The surface this binder covers is made of one face of a helix, the strands beside it and a few loops, with hydrophobic side chains set among charged ones. It belongs to a DUF397 domain-containing protein from Pseudonocardiaceae, and the binder is a helical miniprotein of 71 residues.

Target sequence: MTATLGRAGWRISSYSSNGESCVDVDFTASGVEIRHSQHPHGPRIEFTADEWTAWLDEVGGGVVTNDNGAVTVRTYDGGWLVTAMRTSHELRYTIAEIDAFRRGVLDGEFSRENALAATP

Starting binder: SALARFMALMLLKGYSDEEALQIVQNMINDLNEFFIKYGEDKNQNAYLRLAFFLFDVKDAAKKEIERRRNQ

Computed backbone of the complex, before any changes:
């Protein structure tokens, strides 16, 4: 994957095989962005590095505390509605998409160091 | 978790690989459908804990199936 102007490249959890439907993550110079992989031109939500770390802790812990500074998460239609606190942009994920992301988080796939090391 | 792995192993002892995975998937689907129909916002963390536990069982079963295939 070729880096483009301060971006490491969009990636998904290894548990989201075939890349059809997932939390899509990109590491930028200033932090991290997420989108839905099936809506590459849809909303994006931005995290600082500290916010990202806090959110990954919430995701890996399997609880919705909304103490990360960047997003509020609530269940909606059996999945997640993720709303950016700064922009009100929304992303919606099914429970299967959330679990694939959570498994990647638990395996350390989305820390900045591990994500960049795993790029072929 | 240790409990998820234990349950995965019990299922694989009692059922074929395909049956064990389908049993867990049916439980996941049922939980999701019941939460959509009957769940409330105050129940969301309980729902998530249960759903994630079942996904943990499924993942543990998949990993054990793959481990056995690679022996």
């Amino acid at each position: 994957m070729t880096a483009t102007l301060g971006r490491a490249g969009w990636r998904i959890s290894s548990y989201s095989s075939n890349g059809e439907s997932c939390v899509d993550v990109d590491f930028t110079a200033s932090g991290v962005e997420i989108r839905h992989s099936q809506h590459p031109h849809g909303p994006r939500i931005e995290f600082t590095a500290d916010e990202w770390t806090a959110w990954l802790d919430e995701v890996g812990g399997g609880v919705v505390t909304n103490d990360n500074g960047a997003v509020t998460v609530r269940t909606y239609d059996g999945g997640w509605l993720v709303t950016a606190m700064r922009t009100s942009h929304e992303l919606r994920y099914t429970i299967a998409e959330i679990d694939a992301f959570r498994r990647g988080v638990l395996d350390g796939e989305f820390s900045r160091e591990n994500a960049l090391a795993a790029t072929p | 978790s240790a409990l998820a792995r234990f349950m995965a192993l019990m299922l694989l002892k009692g059922y074929s690989d395909e049956e064990a995975l389908q049993i867990v998937q049916n439980m996941i689907n049922d939980l999701n459908e019941f939460f959509i129909k009957y769940g409330e916002d105050k129940n969301q963390n309980a729902y998530l804990r249960l759903a994630f536990f079942l996904f943990d069982v499924k993942d543990a079963a998949k990993k054990e199936i793959e481990r056995r295939r690679n022996q």

All structures and binding effects here are computed by a model, and none is measured. Each candidate is compared with the parent sequence, the best design up to that point.

The first candidate combines Q44W and D56R, both on the binder's third helix. Q44 hydrogen-bonds to the target's T75, while D56 forms salt bridges with the target's R102 and R103. For this binder, the pair is predicted to hinder binding severely, leaving no reliable bound structure. An arginine facing arginines is a plausible cause, but the bulky tryptophan could also be responsible.

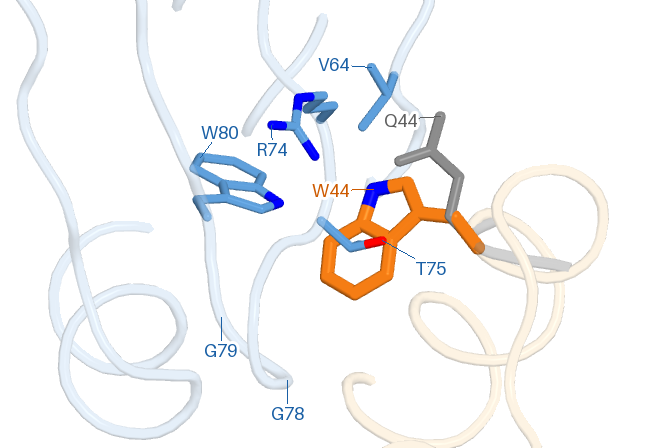
Q44W near the target's T75 and W80, laid onto the parent's pose, with the old side chain gray, the new one orange and target residues blue. These views use one predicted model apiece and draw its polar contacts as dashes; a bond that most other predictions lack is treated as absent in the text.

Next come I36K and D56Q. I36, on the binder's second helix, rests against the target's D77 and G78, and D56 pairs with the arginines. Scoring places this candidate far below the parent sequence, and the model cannot settle on a complex. Glutamine has no charge for a salt bridge, and lysine adds one at a nonpolar contact; either might matter.

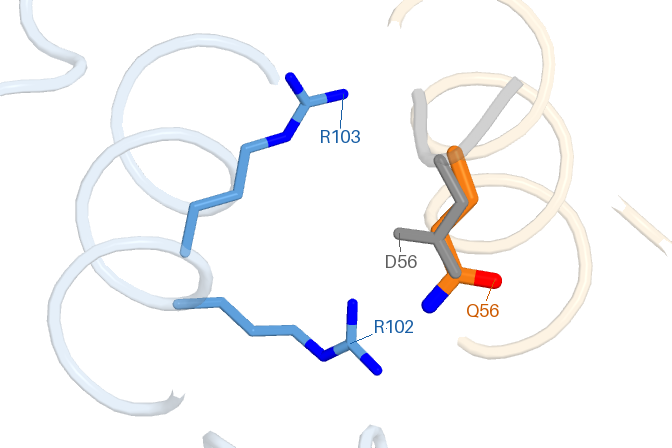
D56Q with the target's R102 and R103.

F52M and K63R both alter the third helix. F52 sits among the target's G62, I98, D99 and R102, and K63 hydrogen-bonds to the target's Y15. Benchmarked against the parent, the variant ranks far lower for predicted binding, with no dependable placement. Flexible methionine may be a poor substitute for a flat ring, though K63R cannot be excluded.

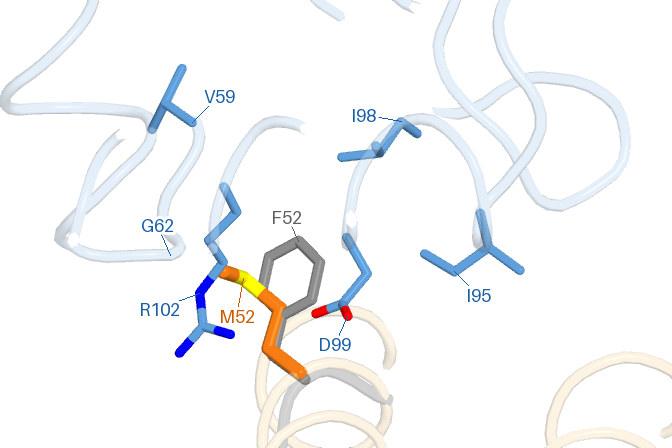
F52M laid onto the parent's pose, near the target's G62, I98, D99 and R102.

Another candidate pairs A51I with F52L. The binder's small A51 touches the target's I95, right beside the site F52 fills. Together they greatly hinder modelled binding, and the docking becomes uncertain. Both new side chains are hydrophobic, which suggests that shape matters here too: isoleucine may crowd the helix, or leucine may leave a gap.

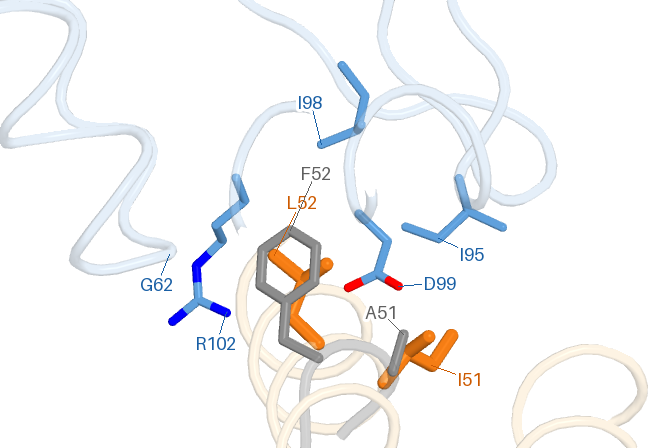
F52L and A51I with the target's G62, I95, I98, D99 and R102.

F35A, on the second helix, removes a ring that leans on the target's T75. Scoring puts it far beneath the parent, without a trustworthy complex. Since the substitution stands alone, the loss belongs to this position. The ring probably covers T75 and may also brace the binder's own helices.

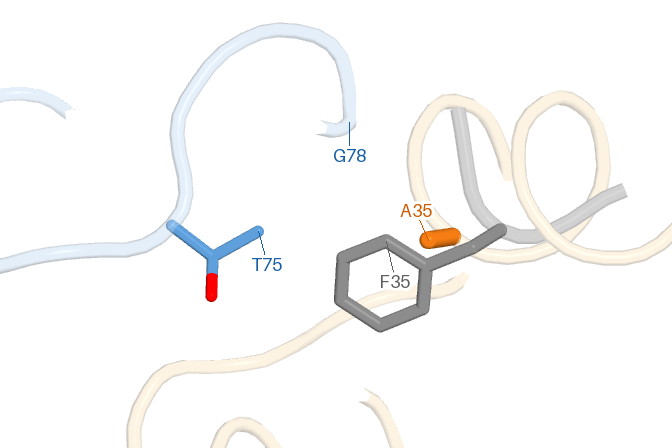
F35A with the target's T75 and G78.

F55K changes a third-helix residue that lies across the target's I95, A96 and D99, with a backbone hydrogen bond to R103. Compared with the parent, it ranks much lower for predicted binding and has no well-defined position on the target. Although lysine could in principle pair with D99, this spot appears to need a broad nonpolar surface.

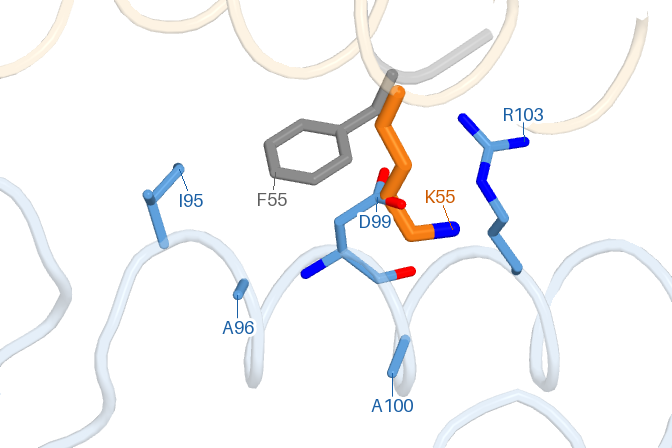
F55K laid onto the parent's pose, near the target's I95, A96, D99 and R103.

One turn along, D59W replaces an aspartate that forms a salt bridge with the target's R103. For this binder, it is predicted to be roughly binding-neutral and is not kept. The tryptophan lies against the target's Y15 and R103 and hydrogen-bonds to D99. These gains may simply offset the lost salt bridge and the contacts that the binder's N32 and I36 lose with the target's G78.

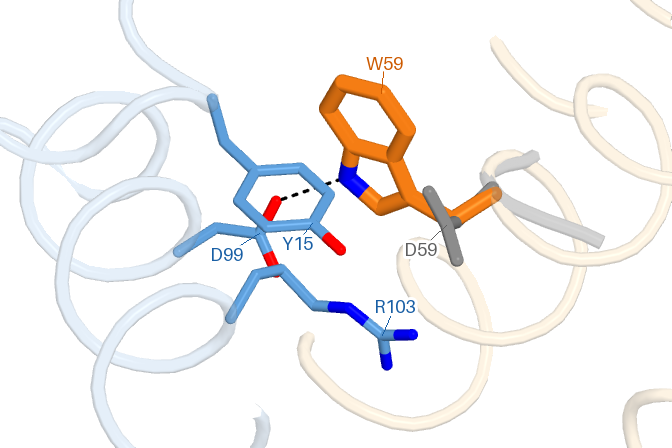
D59W with the target's Y15, D99 and R103.

F52E and D59I exchange the ring that meets the target's I98 and R102, and the aspartate paired with its R103. Scoring leaves this candidate far below the parent, with no credible bound arrangement. Burying a carboxylate near the target's I98 and D99 is likely to be costly, although isoleucine also gives up a salt bridge.

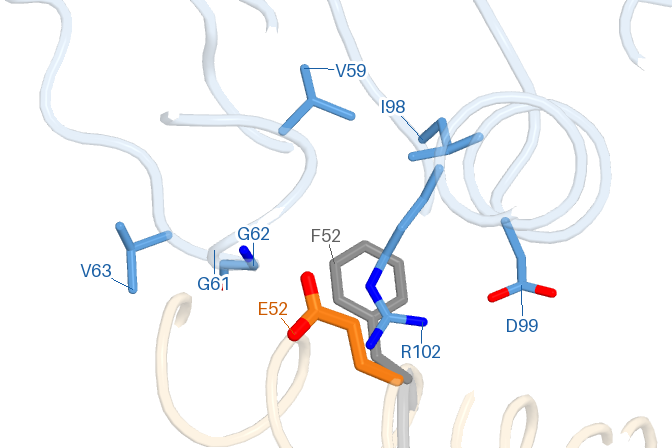
F52E laid onto the parent's pose, near the target's G62, I98, D99 and R102.

N32L, on the second helix, replaces an asparagine that hydrogen-bonds to the backbone of the target's G78. Set against the parent, it ranks higher for predicted binding and becomes the new parent sequence. Leucine now rests on G78, the binder's I36 loses that contact, and its R49 reaches the target's V63. Glycine leaves the backbone exposed, and nonpolar cover seems to be worth more here than the hydrogen bond.

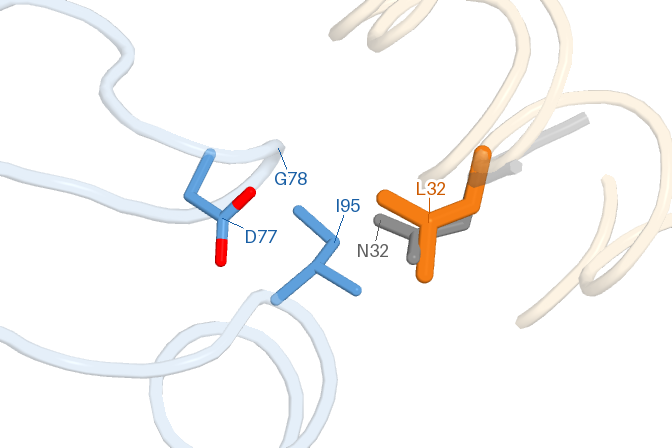
N32L with the target's D77, G78 and I95.

A2P and N26E fall on the first and second helices, where neither original residue has a lasting contact with the target. The pair is about binding-neutral in the model and is left behind. The new residues also stay clear of the target, which probably explains the indifference.

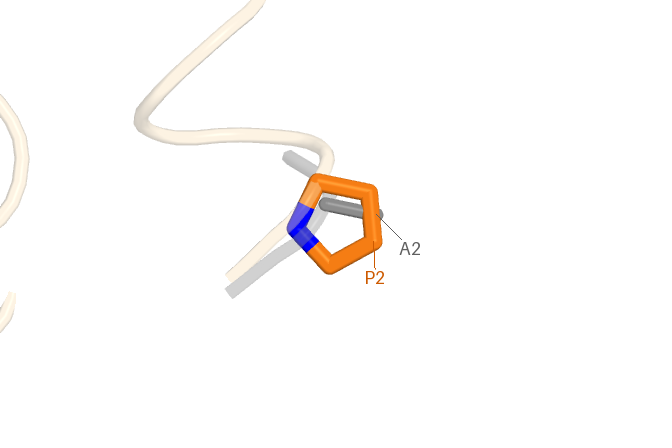
A2P, with no target residue close enough to be drawn.

The next candidate carries L32F and L48I. The binder's L32 covers the target's G78, and L48, on the third helix, touches the target's T75. Scoring places it far under the parent, and no reliable complex emerges. The ring may be too large for its site, or isoleucine's branch near the backbone may fit poorly.

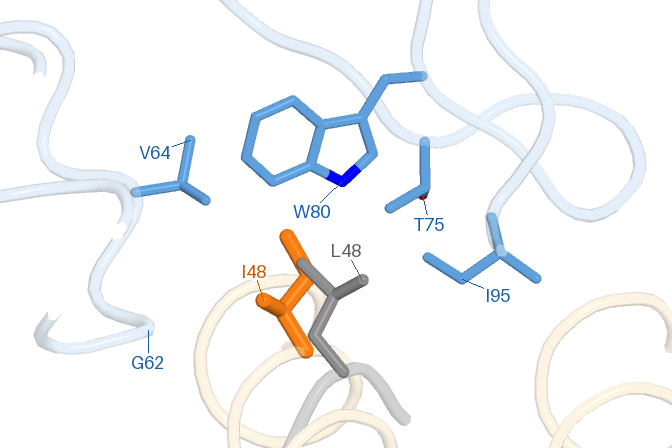
L48I with the target's G62, V64, T75, W80 and I95.

L48I returns, now with Y47L. The binder's Y47 touches the target's T75 and G78 and hydrogen-bonds to the G78 backbone, while L48 meets T75. This variant ranks far behind the parent for predicted binding. L47 makes no persistent contact, and I48 only grazes the target's G62, V64, T75 and W80. Both positions appear to lose their hold, so neither can take the blame alone.

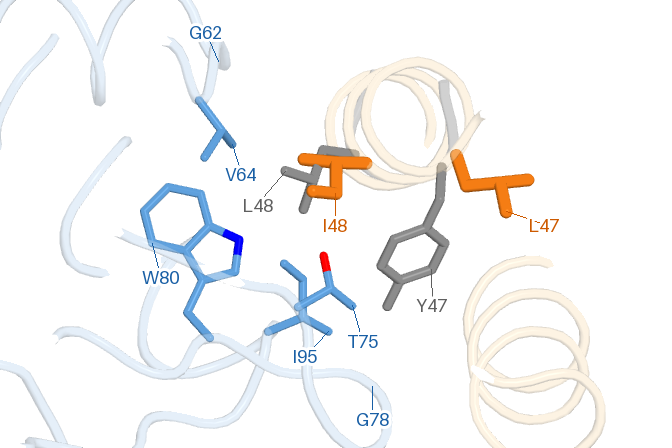
L48I and Y47L with the target's V64, T75, G78 and W80.

L48W puts a much larger residue in place of the leucine that touches the target's T75. For this binder, it is predicted to hinder binding heavily. The tryptophan hydrogen-bonds to T75 and reaches the target's G78, G79, W80, I95 and I98, but the binder's Q44, Y47 and A51 lose close packing with T75, G78 and I95, respectively. The big ring probably props its neighbours away from the surface.

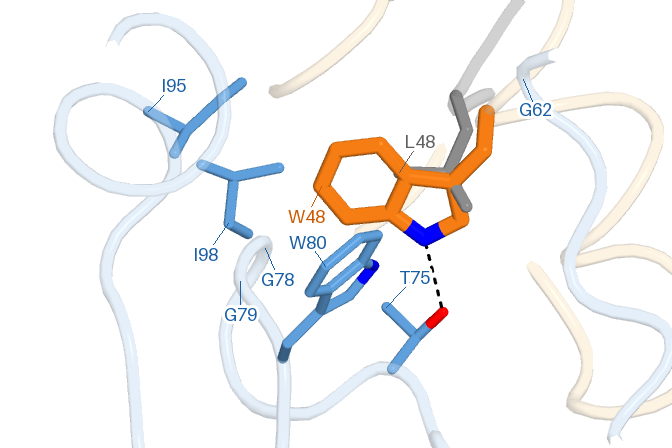
L48W with the target's T75, G78, W80, I95 and I98.

D59W is tried on the parent that carries L32, again removing the salt bridge to the target's R103. Scoring sets it about level with the parent, so it is not adopted. As before, the ring meets the target's Y15 and R103 and hydrogen-bonds to D99, apparently an even trade.

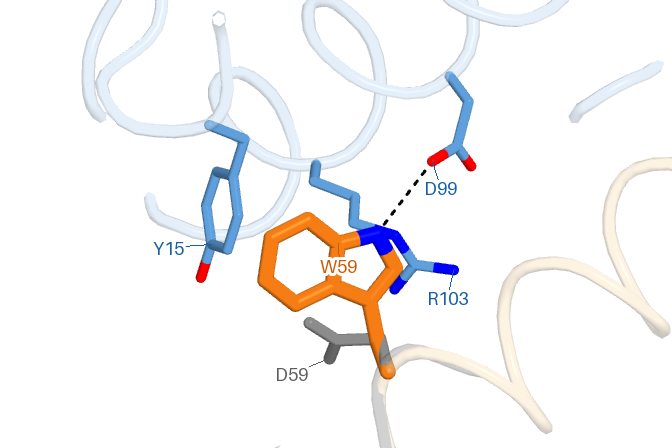
D59W with the target's Y15, D99 and R103.

Q44I is then combined with D59W. The binder's Q44 hydrogen-bonds to the side chain and backbone of the target's T75, and D59 pairs with R103. Benchmarked against the parent, the variant ranks higher for predicted binding, and both substitutions are carried forward.

I44 nestles against the target's V64 and T75, and W59 repeats its earlier contacts. The binder's D41 now hydrogen-bonds to the T75 backbone, and its L48 shifts from T75 to the target's W80. Because D59W alone is neutral, Q44I is the likelier source of the gain, perhaps by covering V64 while D41 takes over the polar role, though the two may cooperate.

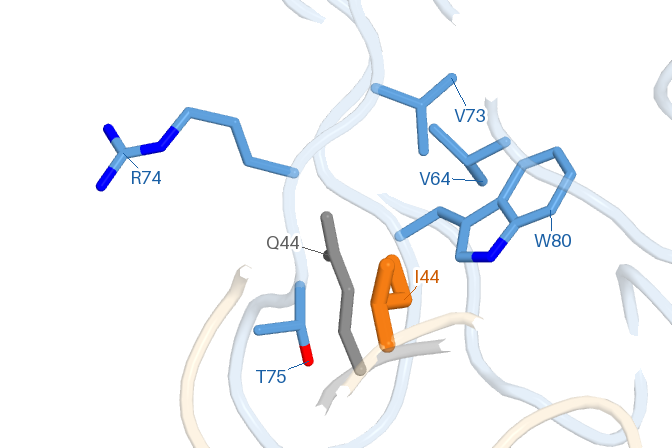
Q44I with the target's V64, R74, T75 and W80.

D41E lengthens a residue in the loop before the binder's third helix. D41 forms a salt bridge with the target's R74 as well as its bond to the T75 backbone. The substitution helps modelled binding and joins the parent sequence. Glutamate lies along R74 and T75 and hydrogen-bonds to both the backbone and side chain of T75. The salt bridge is gone, so the benefit probably comes from the longer reach to T75.

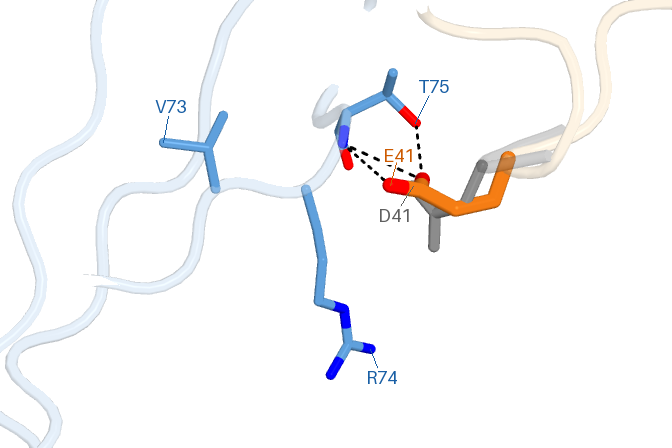
D41E with the target's V73, R74 and T75.

L32K comes with D56E. The binder's L32 now touches the target's G78 and I95, and D56 still bridges to R102 and R103. Scoring drops this candidate far below the parent, with no convincing placement. Lysine brings a charge to a nonpolar contact, while glutamate keeps its charge but may reach too far; the two effects cannot be separated.

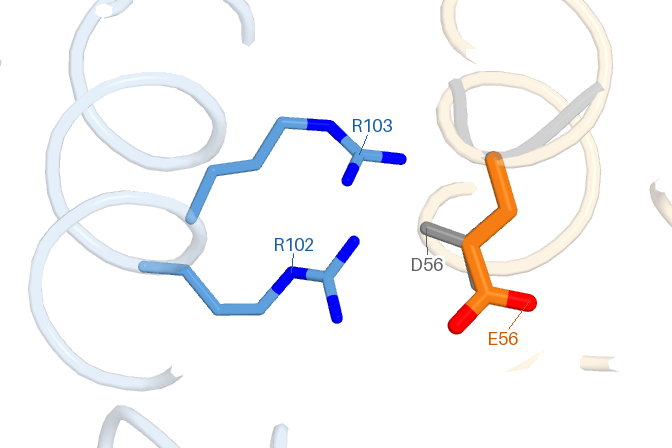
D56E laid onto the parent's pose, with the target's R102 and R103.

E41D and F52Y undo the loop change at the target's T75 and add a hydroxyl to the ring lodged among its G62, I95, I98, D99 and R102. Relative to the parent, the variant ranks far lower for predicted binding and yields no reliable complex. The previous parent docks with D41, so tyrosine is the stronger suspect, possibly because its hydroxyl has no room.

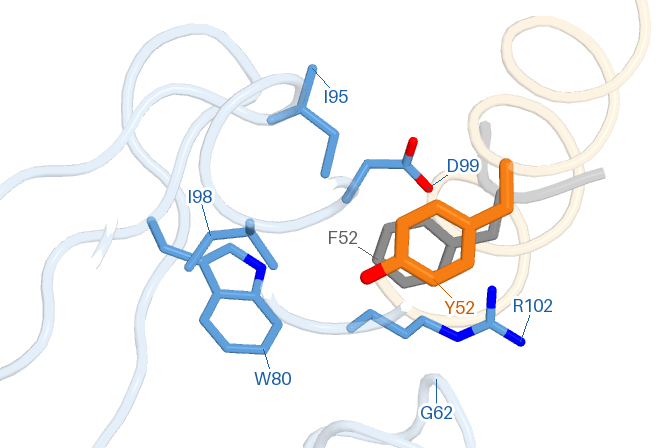
F52Y with the target's G62, W80, I95, I98, D99 and R102.

F55M swaps the ring over the target's I95, A96 and D99 for a slimmer hydrophobic chain. For this binder, it is predicted to hinder binding, though less drastically than lysine does. Methionine keeps I95, D99 and the backbone bond to R103 but loses A96, suggesting that the ring's breadth counts along with its nonpolar character.

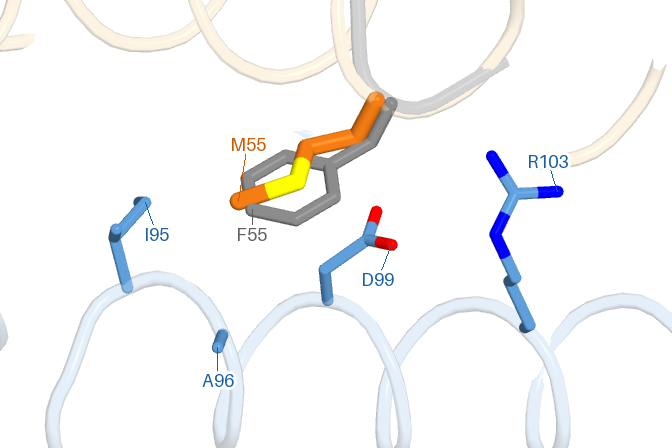
F55M with the target's I95, A96, D99 and R103.

The best design carries N32L, D41E, Q44I and D59W. It ranks far above the starting binder for predicted binding, with a confidently modelled interface.

Final binder: SALARFMALMLLKGYSDEEALQIVQNMINDLLEFFIKYGEEKNINAYLRLAFFLFDVKWAAKKEIERRRNQ

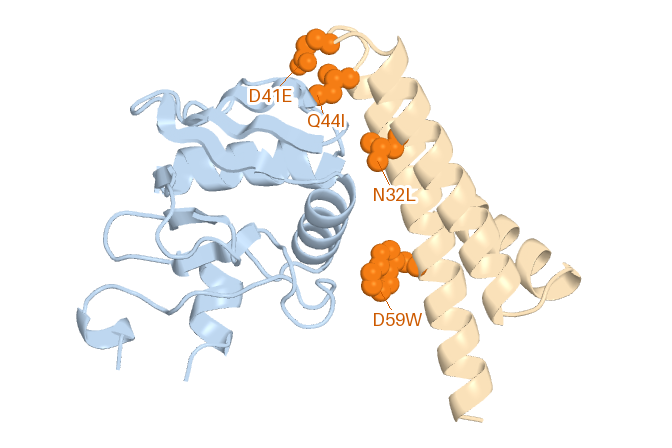
The whole final complex, with the target pale blue, the binder pale orange and the side chains that differ from the start as orange spheres.

Against the target's helix, the predictions favor phenylalanine at binder positions 52 and 55, covering I95, A96 and I98. They also favor keeping the binder's small A51, and its D56 opposite the target's R102 and R103, although these are only changed alongside other residues. Binder position 59 accepts either aspartate or tryptophan.

Along the target's strands and loops, the predictions favor fitted hydrophobic side chains: F35 on the target's T75, L32 over its G78, I44 by its V64 and L48 against its W80. The binder's E41 and Y47 supply hydrogen bonds to the target's T75 and G78. The changes to avoid are shrinking the rings at binder positions 35 and 55, putting a positive charge at 55 and forcing tryptophan into 48. Replacing F52 also looks risky, since every candidate that does so fares far worse in the model.